The target is a bacterial transposase, or possibly one domain of it. Its binding site combines a helix near the N-terminus with neighbouring strands and loops, where aromatic side chains lie among charged ones.

Target sequence: MDKLTLKYVWGQERIPVVLRRTGKGQRLRVRLPFAETNRQWLQNGRRTSPVWIDDKKYWELPKAWFNDFVERALAKYGKVYVIQPYREQEKCSPACQNAIGHECQCSCMGLNHGAGNDGSWFEVSDTFATRWGDEELACRLMTAR

The starting design is a 63-residue minibinder that meets this site with two helices and a C-terminal loop.

Starting sequence: REEEEEEEEEEERLSGESSEKYTESMRAYAEAIAAAYATGSLEAMLAVMEAFGVDPALDDDLD

Co-folded model of the target and the binder:
Amino acid sequence: MDKLTLKYVWGQERIPVVLRRTGKGQRLRVRLPFAETNRQWLQNGRRTSPVWIDDKKYWELPKAWFNDFVERALAKYGKVYVIQPYREQEKCSPACQNAIGHECQCSCMGLNHGAGNDGSWFEVSDTFATRWGDEELACRLMTAR
Amino acid sequence: REEEEEEEEEEERLSGESSEKYTESMRAYAEAIAAAYATGSLEAMLAVMEAFGVDPALDDDLD
């Protein structure tokens, strides 16, 4: 059920999607609405180029670009799906609630992430978690206010 | 110095070829997925995804 929902989110072409995985050296995997200029938009003036993975139809980006991608996707498209590791037993801590970036793996699935910061400019909805291979992932929809 | 320039030129060339492949591949997928979306059928969309290999490849296994 949720694995089918995750596949649908990943395959749809209307809302940008980013997958952030655990592990040193793991790159982001990104899909977004097709446009011939997407490479330049993803790169955002950086020297490193995004890599297109043609056999799976996604972009690979350096992991450090995560927050930039999420914020720019919200600004341009109004919405972004964020998929990242989830640990049900990891309690939502003050560190999660006061976090500035969008990285999260705690039990709230990102619902409380950054909630301690005044002036949040986005809404979080459509949260769900599923097992995919050896990882448990949470997906959330972020919507610009 | 000369080897570094060749490496940079090759990287830029490969990146340009990747951009052309992206455009060509996504033109086909965009057409197919748009047609599936028009039917309102989740099964149709999943079939297009499978045919084009669209999945997050989370474990990088053989499936």

All structures here are predicted, and the binding outcomes are computed from their interfaces, not measured. Mutations always refer to the binder, and each variant is compared with the template, the best design so far.

## Variant 1

p.Tyr37Gln + p.Met45Asn is predicted to leave binding about the same. In helix 1, Gln37 gives up the tyrosine's hydrogen bond and packing with target Arg14, while Asn45 in helix 2 still rests on target Tyr8. The Arg14 contact therefore seems dispensable here. The starting design remains the template.

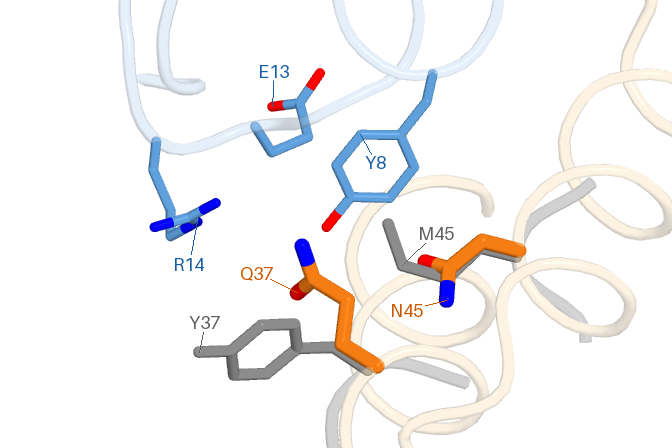
p.Tyr37Gln + p.Met45Asn, with old side chains gray, new ones orange, and target Tyr8, Glu13 and Arg14 blue. Only one of the repeated predictions is pictured each time, with dashes for its possible hydrogen bonds; the text follows the consensus of the predictions, so the two can differ.

## Variant 2

Predicted binding hardly changes with p.Glu8Leu + p.Pro56Gly. Leu8 in helix 1 only grazes target Arg47. In the loop, Gly56 loses proline's packing on target Trp10 and Trp132 and its backbone hydrogen bond to Arg29. Binder Val54 and Ala57 pick up contacts with Trp10, which may compensate. Neither mutation is kept.

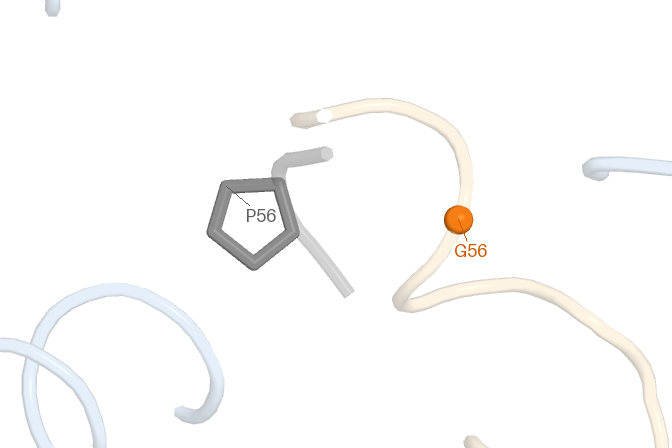
p.Pro56Gly, with the old binder laid onto the new pose.

## Variant 3

p.Ser18Gly + p.Asp59Leu has no clear effect on predicted binding. Gly18 in helix 1 drops a hydrogen bond to target Arg39, and Leu59 trades one to the target Gly133 backbone for packing on Trp132. The pose shifts and binder Leu58 leaves Trp132 and Leu137, so gains and losses may cancel. The template stands.

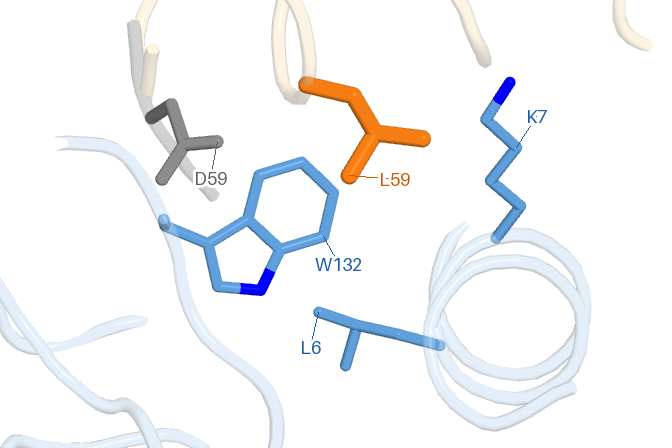
p.Asp59Leu near target Leu6, Lys7 and Trp132, with the old binder laid onto the new pose.

## Variant 4

p.Ser15Val + p.Ile33Phe is predicted to improve binding greatly. Both positions lie in helix 1. Val15 replaces hydrogen bonding to target Arg39 with packing. Where Ile33 touches only target Glu13, Phe33 spreads over Gly11, Gln12 and Glu13, plausibly because a flat ring fits the backbone exposed around a glycine. The two effects cannot be separated, and both mutations enter the template.

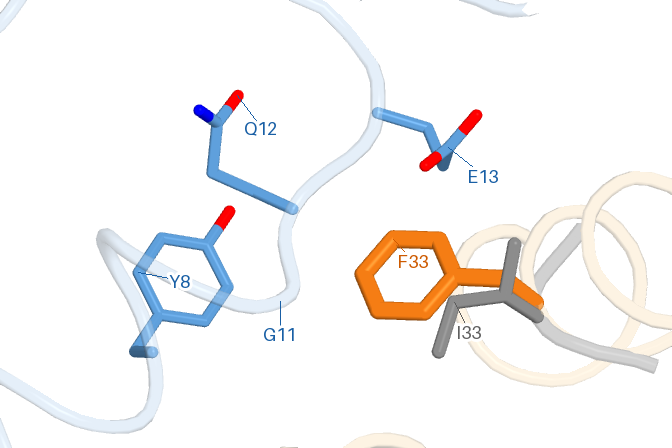
p.Ile33Phe beside target Tyr8, Gly11, Gln12 and Glu13.

## Variant 5

p.Val15Glu + p.Ala57Gln is predicted to impair binding. Despite its complementary charge, Glu15 makes no lasting contact with target Arg39, and the valine's packing is gone. Gln57 gains a backbone hydrogen bond to target Arg29 and packs against target Lys56, but binder Leu58 loses target Arg21. The losses apparently outweigh the gains, and the template is unchanged.

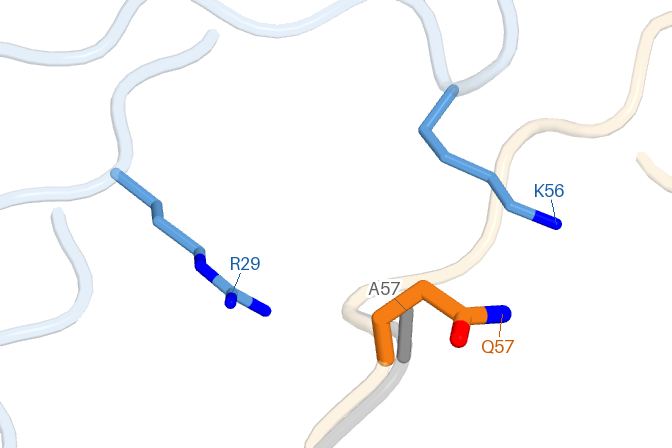
p.Ala57Gln with target Arg29 and Lys56.

## Variant 6

With p.Tyr22His + p.Leu46Phe + p.Ala57Met, binding is predicted to improve. His22 in helix 1 stays against target Phe34, Trp52 and Trp59 but gives up Asn38. Phe46 extends a helix 2 contact from target Leu4 to Lys7 and Tyr8, while Met57 only brushes Arg29 and Trp132. The broader packing of Phe46 is a plausible but untested explanation. All three are carried forward.

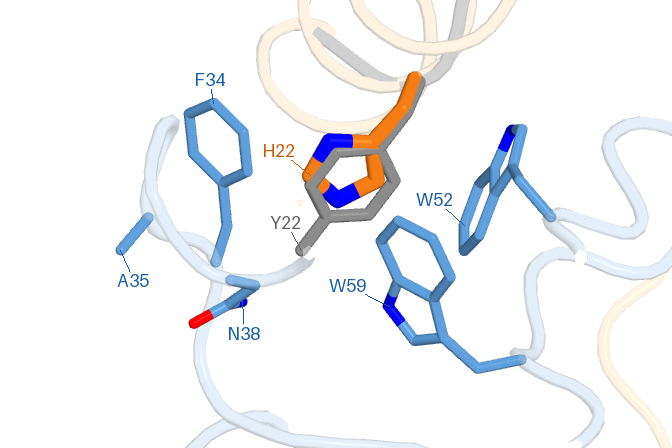
p.Tyr22His among target Phe34, Ala35, Asn38, Trp52 and Trp59.

## Variant 7

p.Pro56Lys + p.Asp60Ser is predicted to improve binding. Binder position 56 leaves target Trp10 and Trp132 to pack against the target's own Lys56, and Ser60 scarcely reaches Gly133. The benefit may come from rearranging the loop: binder Asp59 gains a salt bridge to target Arg29, and binder Val54 and Asp61 gain hydrogen bonds to target Trp10 and Trp132, respectively. This variant becomes the template.

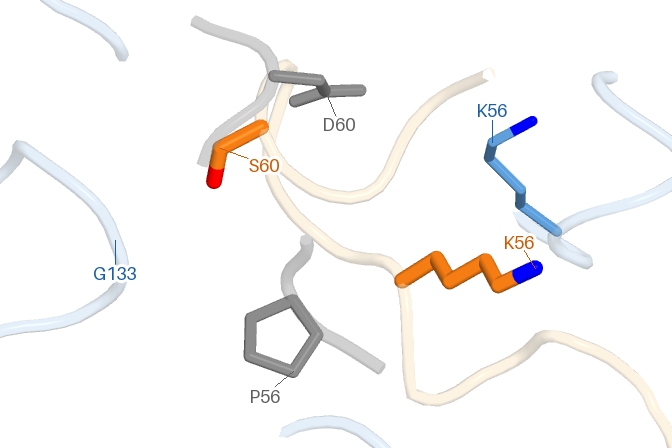
p.Pro56Lys + p.Asp60Ser near target Lys56 and Gly133, with the old binder laid onto the new pose.

## Variant 8

p.Tyr29Asn + p.Val54Trp is predicted to impair binding severely, and is dropped. In the template, Tyr29 of helix 1 hydrogen-bonds to the target Gly11 backbone and leans on Glu13, while binder Val54 meets target Trp10, Arg31 and Lys57. The variant cannot be placed reliably, so its contacts are unknown. Asparagine may be too short, tryptophan too bulky, or both.

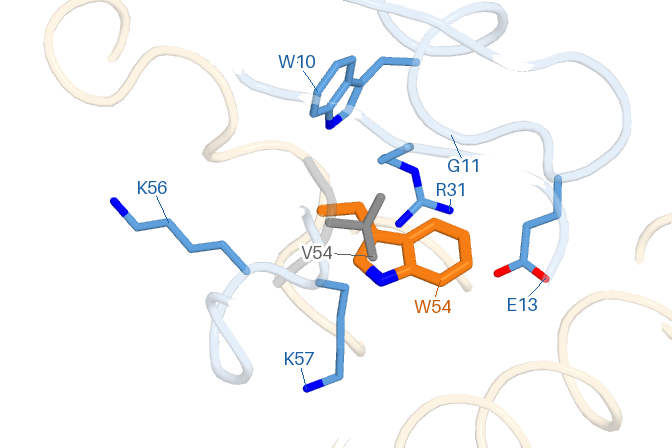
p.Val54Trp with target Trp10, Gly11, Glu13, Arg31, Lys56 and Lys57.

## Variant 9

Predicted binding is strongly impaired by p.Lys21Gln + p.His22Tyr + p.Thr23Leu. These helix 1 neighbours keep their partners: Gln21 lies against target Asp54, Leu23 against target Phe34 and Glu36, and Tyr22 against the aromatic cluster, even regaining its hydrogen bond to target Asn38. The contacts do not explain the drop, and the template stays.

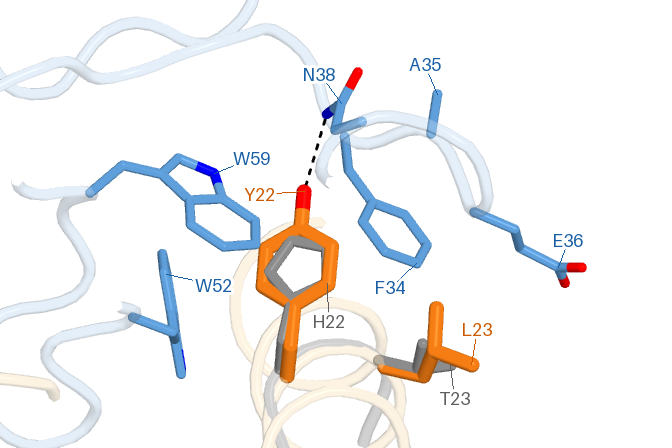
p.His22Tyr + p.Thr23Leu beside target Phe34, Ala35, Glu36, Asn38, Trp52 and Trp59.

## Variant 10

p.Ala30Asn + p.Tyr37Glu is predicted to impair binding. Position 30 remains peripheral, while Glu37 gains a hydrogen bond to target Tyr8 and a salt bridge to Arg14. However, binder Phe33 loses target Glu13, and the loop loses its salt bridge to target Arg29 and hydrogen bond to Trp132. The new polar contacts seem not to repay that cost, and neither mutation is retained.

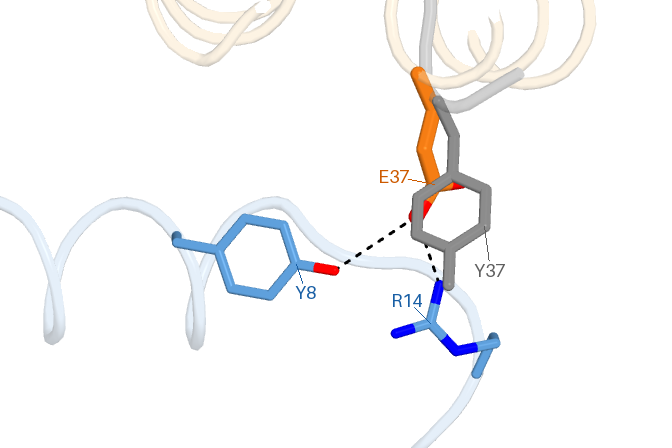
p.Tyr37Glu with target Tyr8 and Arg14.

## Variant 11

For p.Ser18Gln + p.Lys21Gln, the prediction is impaired binding. Gln18 abandons the serine's hydrogen bond to target Arg39, instead packing on Trp52 and bonding to its backbone. Gln21 adds a hydrogen bond to target Asp54 but removes a positive charge beside that acid, as in variant 9. Either change could be responsible. The template is kept.

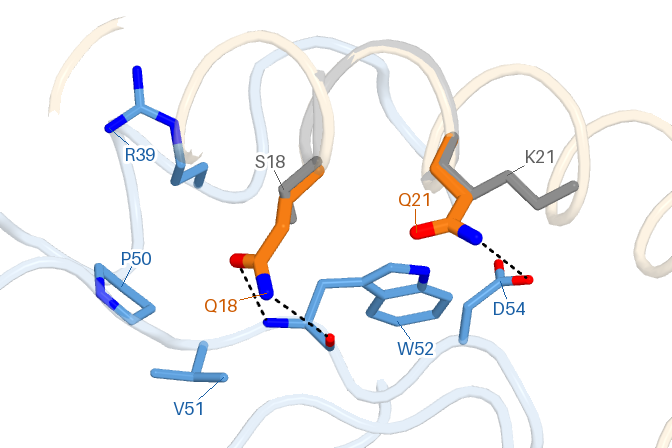
p.Ser18Gln + p.Lys21Gln near target Arg39, Pro50, Val51, Trp52 and Asp54.

## Variant 12

p.Tyr29Thr + p.Asp55Asn + p.Lys56Met is predicted to impair binding sharply, and is discarded. No trustworthy pose emerges. In the template, binder Asp55 makes only glancing contact and binder Lys56 rests on target Lys56. As in variant 8, binder Tyr29 is replaced, suggesting that its reach to target Gly11 matters, although both variants also alter the loop.

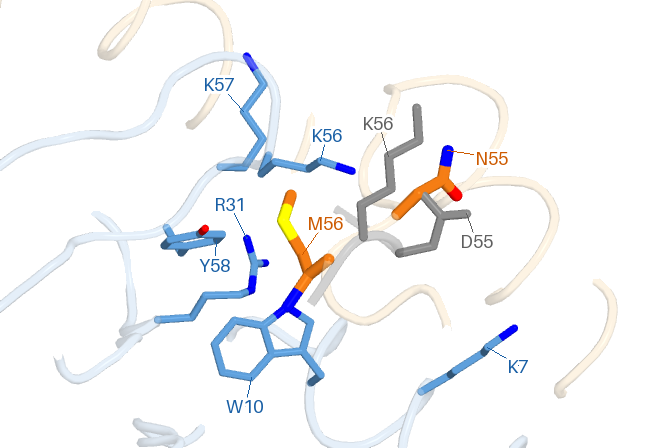
p.Asp55Asn + p.Lys56Met with target Lys7, Trp10, Arg31, Lys56, Lys57 and Tyr58.

## Variant 13

Binding is predicted to improve with p.Lys21Arg + p.Leu62Asp. Arg21 preserves both the packing and the positive charge next to target Asp54. Near the end of the loop, Asp62 turns a packing contact with target Lys56 into a salt bridge. Charge complementarity may account for the gain, and both mutations join the template.

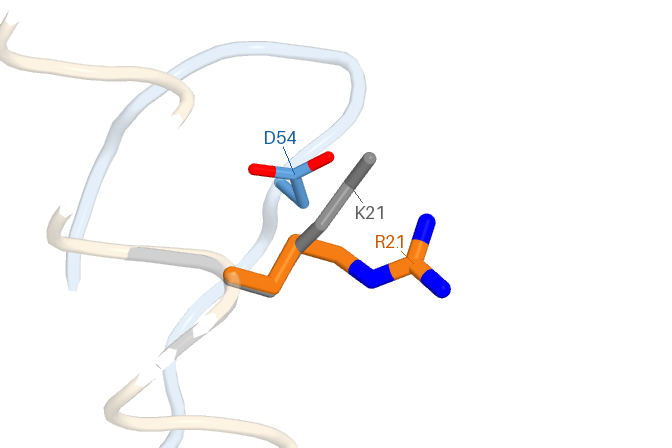
p.Lys21Arg beside target Asp54.

## Variant 14

p.Phe33Tyr + p.Asp61Asn is predicted to impair binding. Tyr33 covers the same target residues as phenylalanine, whereas Asn61 loses the hydrogen bond and packing with target Trp132. The loop's salt bridges to target Arg29 and Lys56 also disappear. This points to the loop, though a cost from the added hydroxyl is possible. The template does not change.

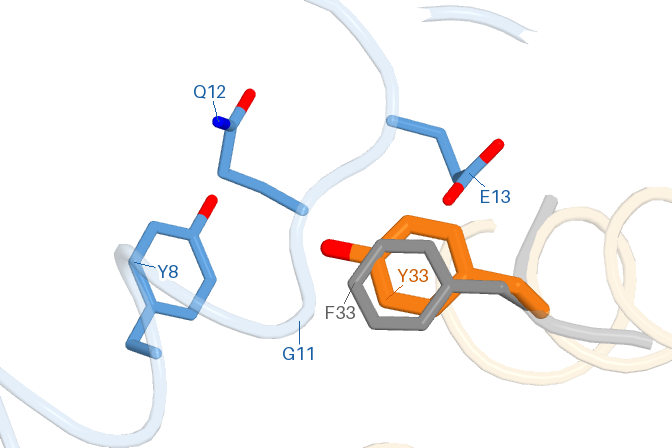
p.Phe33Tyr with target Tyr8, Gly11, Gln12 and Glu13.

## Variant 15

A large impairment of binding is predicted for p.Phe46Arg + p.Leu58Ala. Arg46 keeps target Tyr8 but loses Leu4 and Lys7, whose like charge may repel it. Ala58 lacks the leucine's packing on target Trp132 and Glu135, and binder Asp62 loses its salt bridge. Reduced hydrophobic contact at either position could explain the result, and neither mutation is adopted.

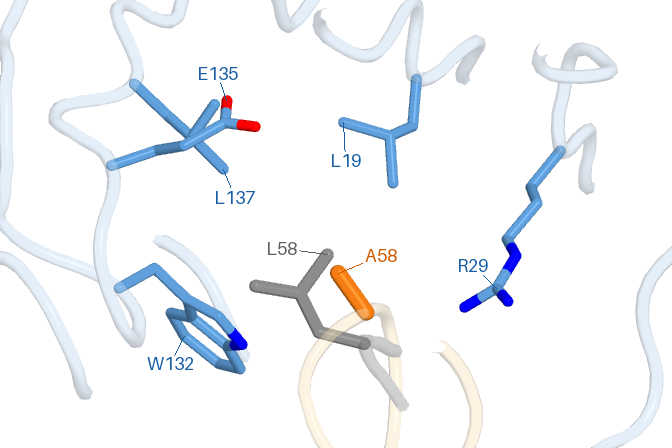
p.Leu58Ala near target Leu19, Arg29, Trp132, Glu135 and Leu137.

## Variant 16

p.Ser19Asp + p.Met26Ser is predicted to impair binding greatly. In helix 1, Asp19 exchanges a hydrogen bond to target Arg39 for a salt bridge. Ser26 still touches target Phe34 and Trp52 but loses Lys57, and binder His22 slips off Phe34. A small polar side chain probably covers these aromatics less well than methionine does, though the mutation is not tested alone. The template stands.

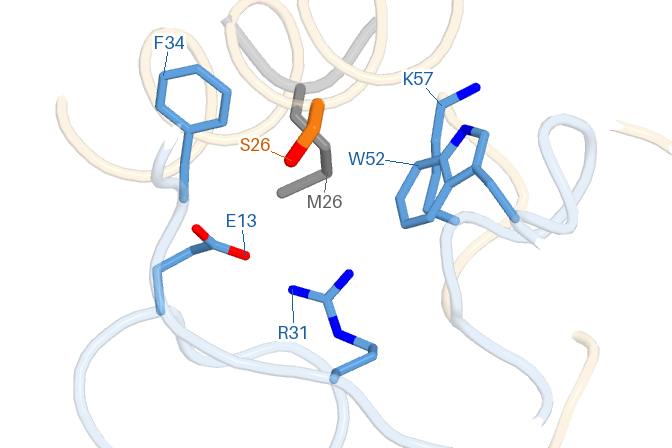
p.Met26Ser among target Glu13, Arg31, Phe34, Trp52 and Lys57.

## Final design

Variant 13 is the best overall and is predicted to bind far better than the start. It carries p.Ser15Val + p.Lys21Arg + p.Tyr22His + p.Ile33Phe + p.Leu46Phe + p.Pro56Lys + p.Ala57Met + p.Asp60Ser + p.Leu62Asp.

Final sequence: REEEEEEEEEEERLVGESSERHTESMRAYAEAFAAAYATGSLEAMFAVMEAFGVDKMLDSDDD

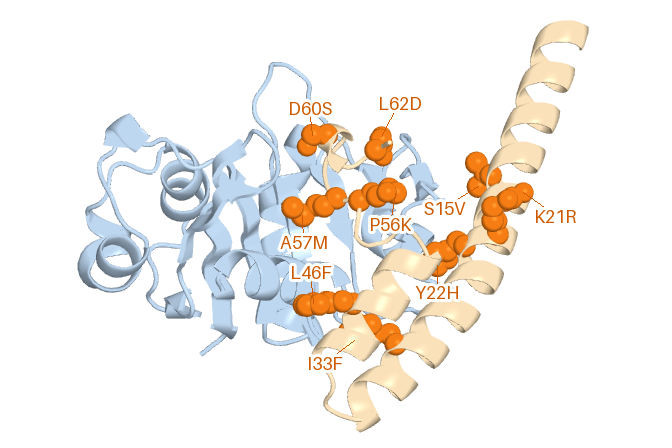
The final complex, with the target pale blue, the binder pale orange, and side chains that differ from the start as orange spheres.

## What the target wants

Mutations come in groups here, so preferences at single positions are inferences. On helix 1, the predictions favor His22 and Met26 against the target's aromatic cluster around Phe34 and Trp52, and the rings of binder Tyr29 and Phe33 along target Gly11 to Glu13. They also favor valine at 15 and serines at 18 and 19 around target Arg39, and a positive residue at 21 beside target Asp54.

On helix 2, a large hydrophobic residue at 46 suits target Leu4, Lys7 and Tyr8. The favored loop combines hydrophobic Val54, Met57 and Leu58 with aspartates at 59, 61 and 62, these acids facing target Arg29, Trp132 and Lys56.

The predictions argue against replacing binder Tyr29, shrinking positions 26 or 58, placing glutamate at 15 or arginine at 46, and adding polar contacts at the expense of existing packing.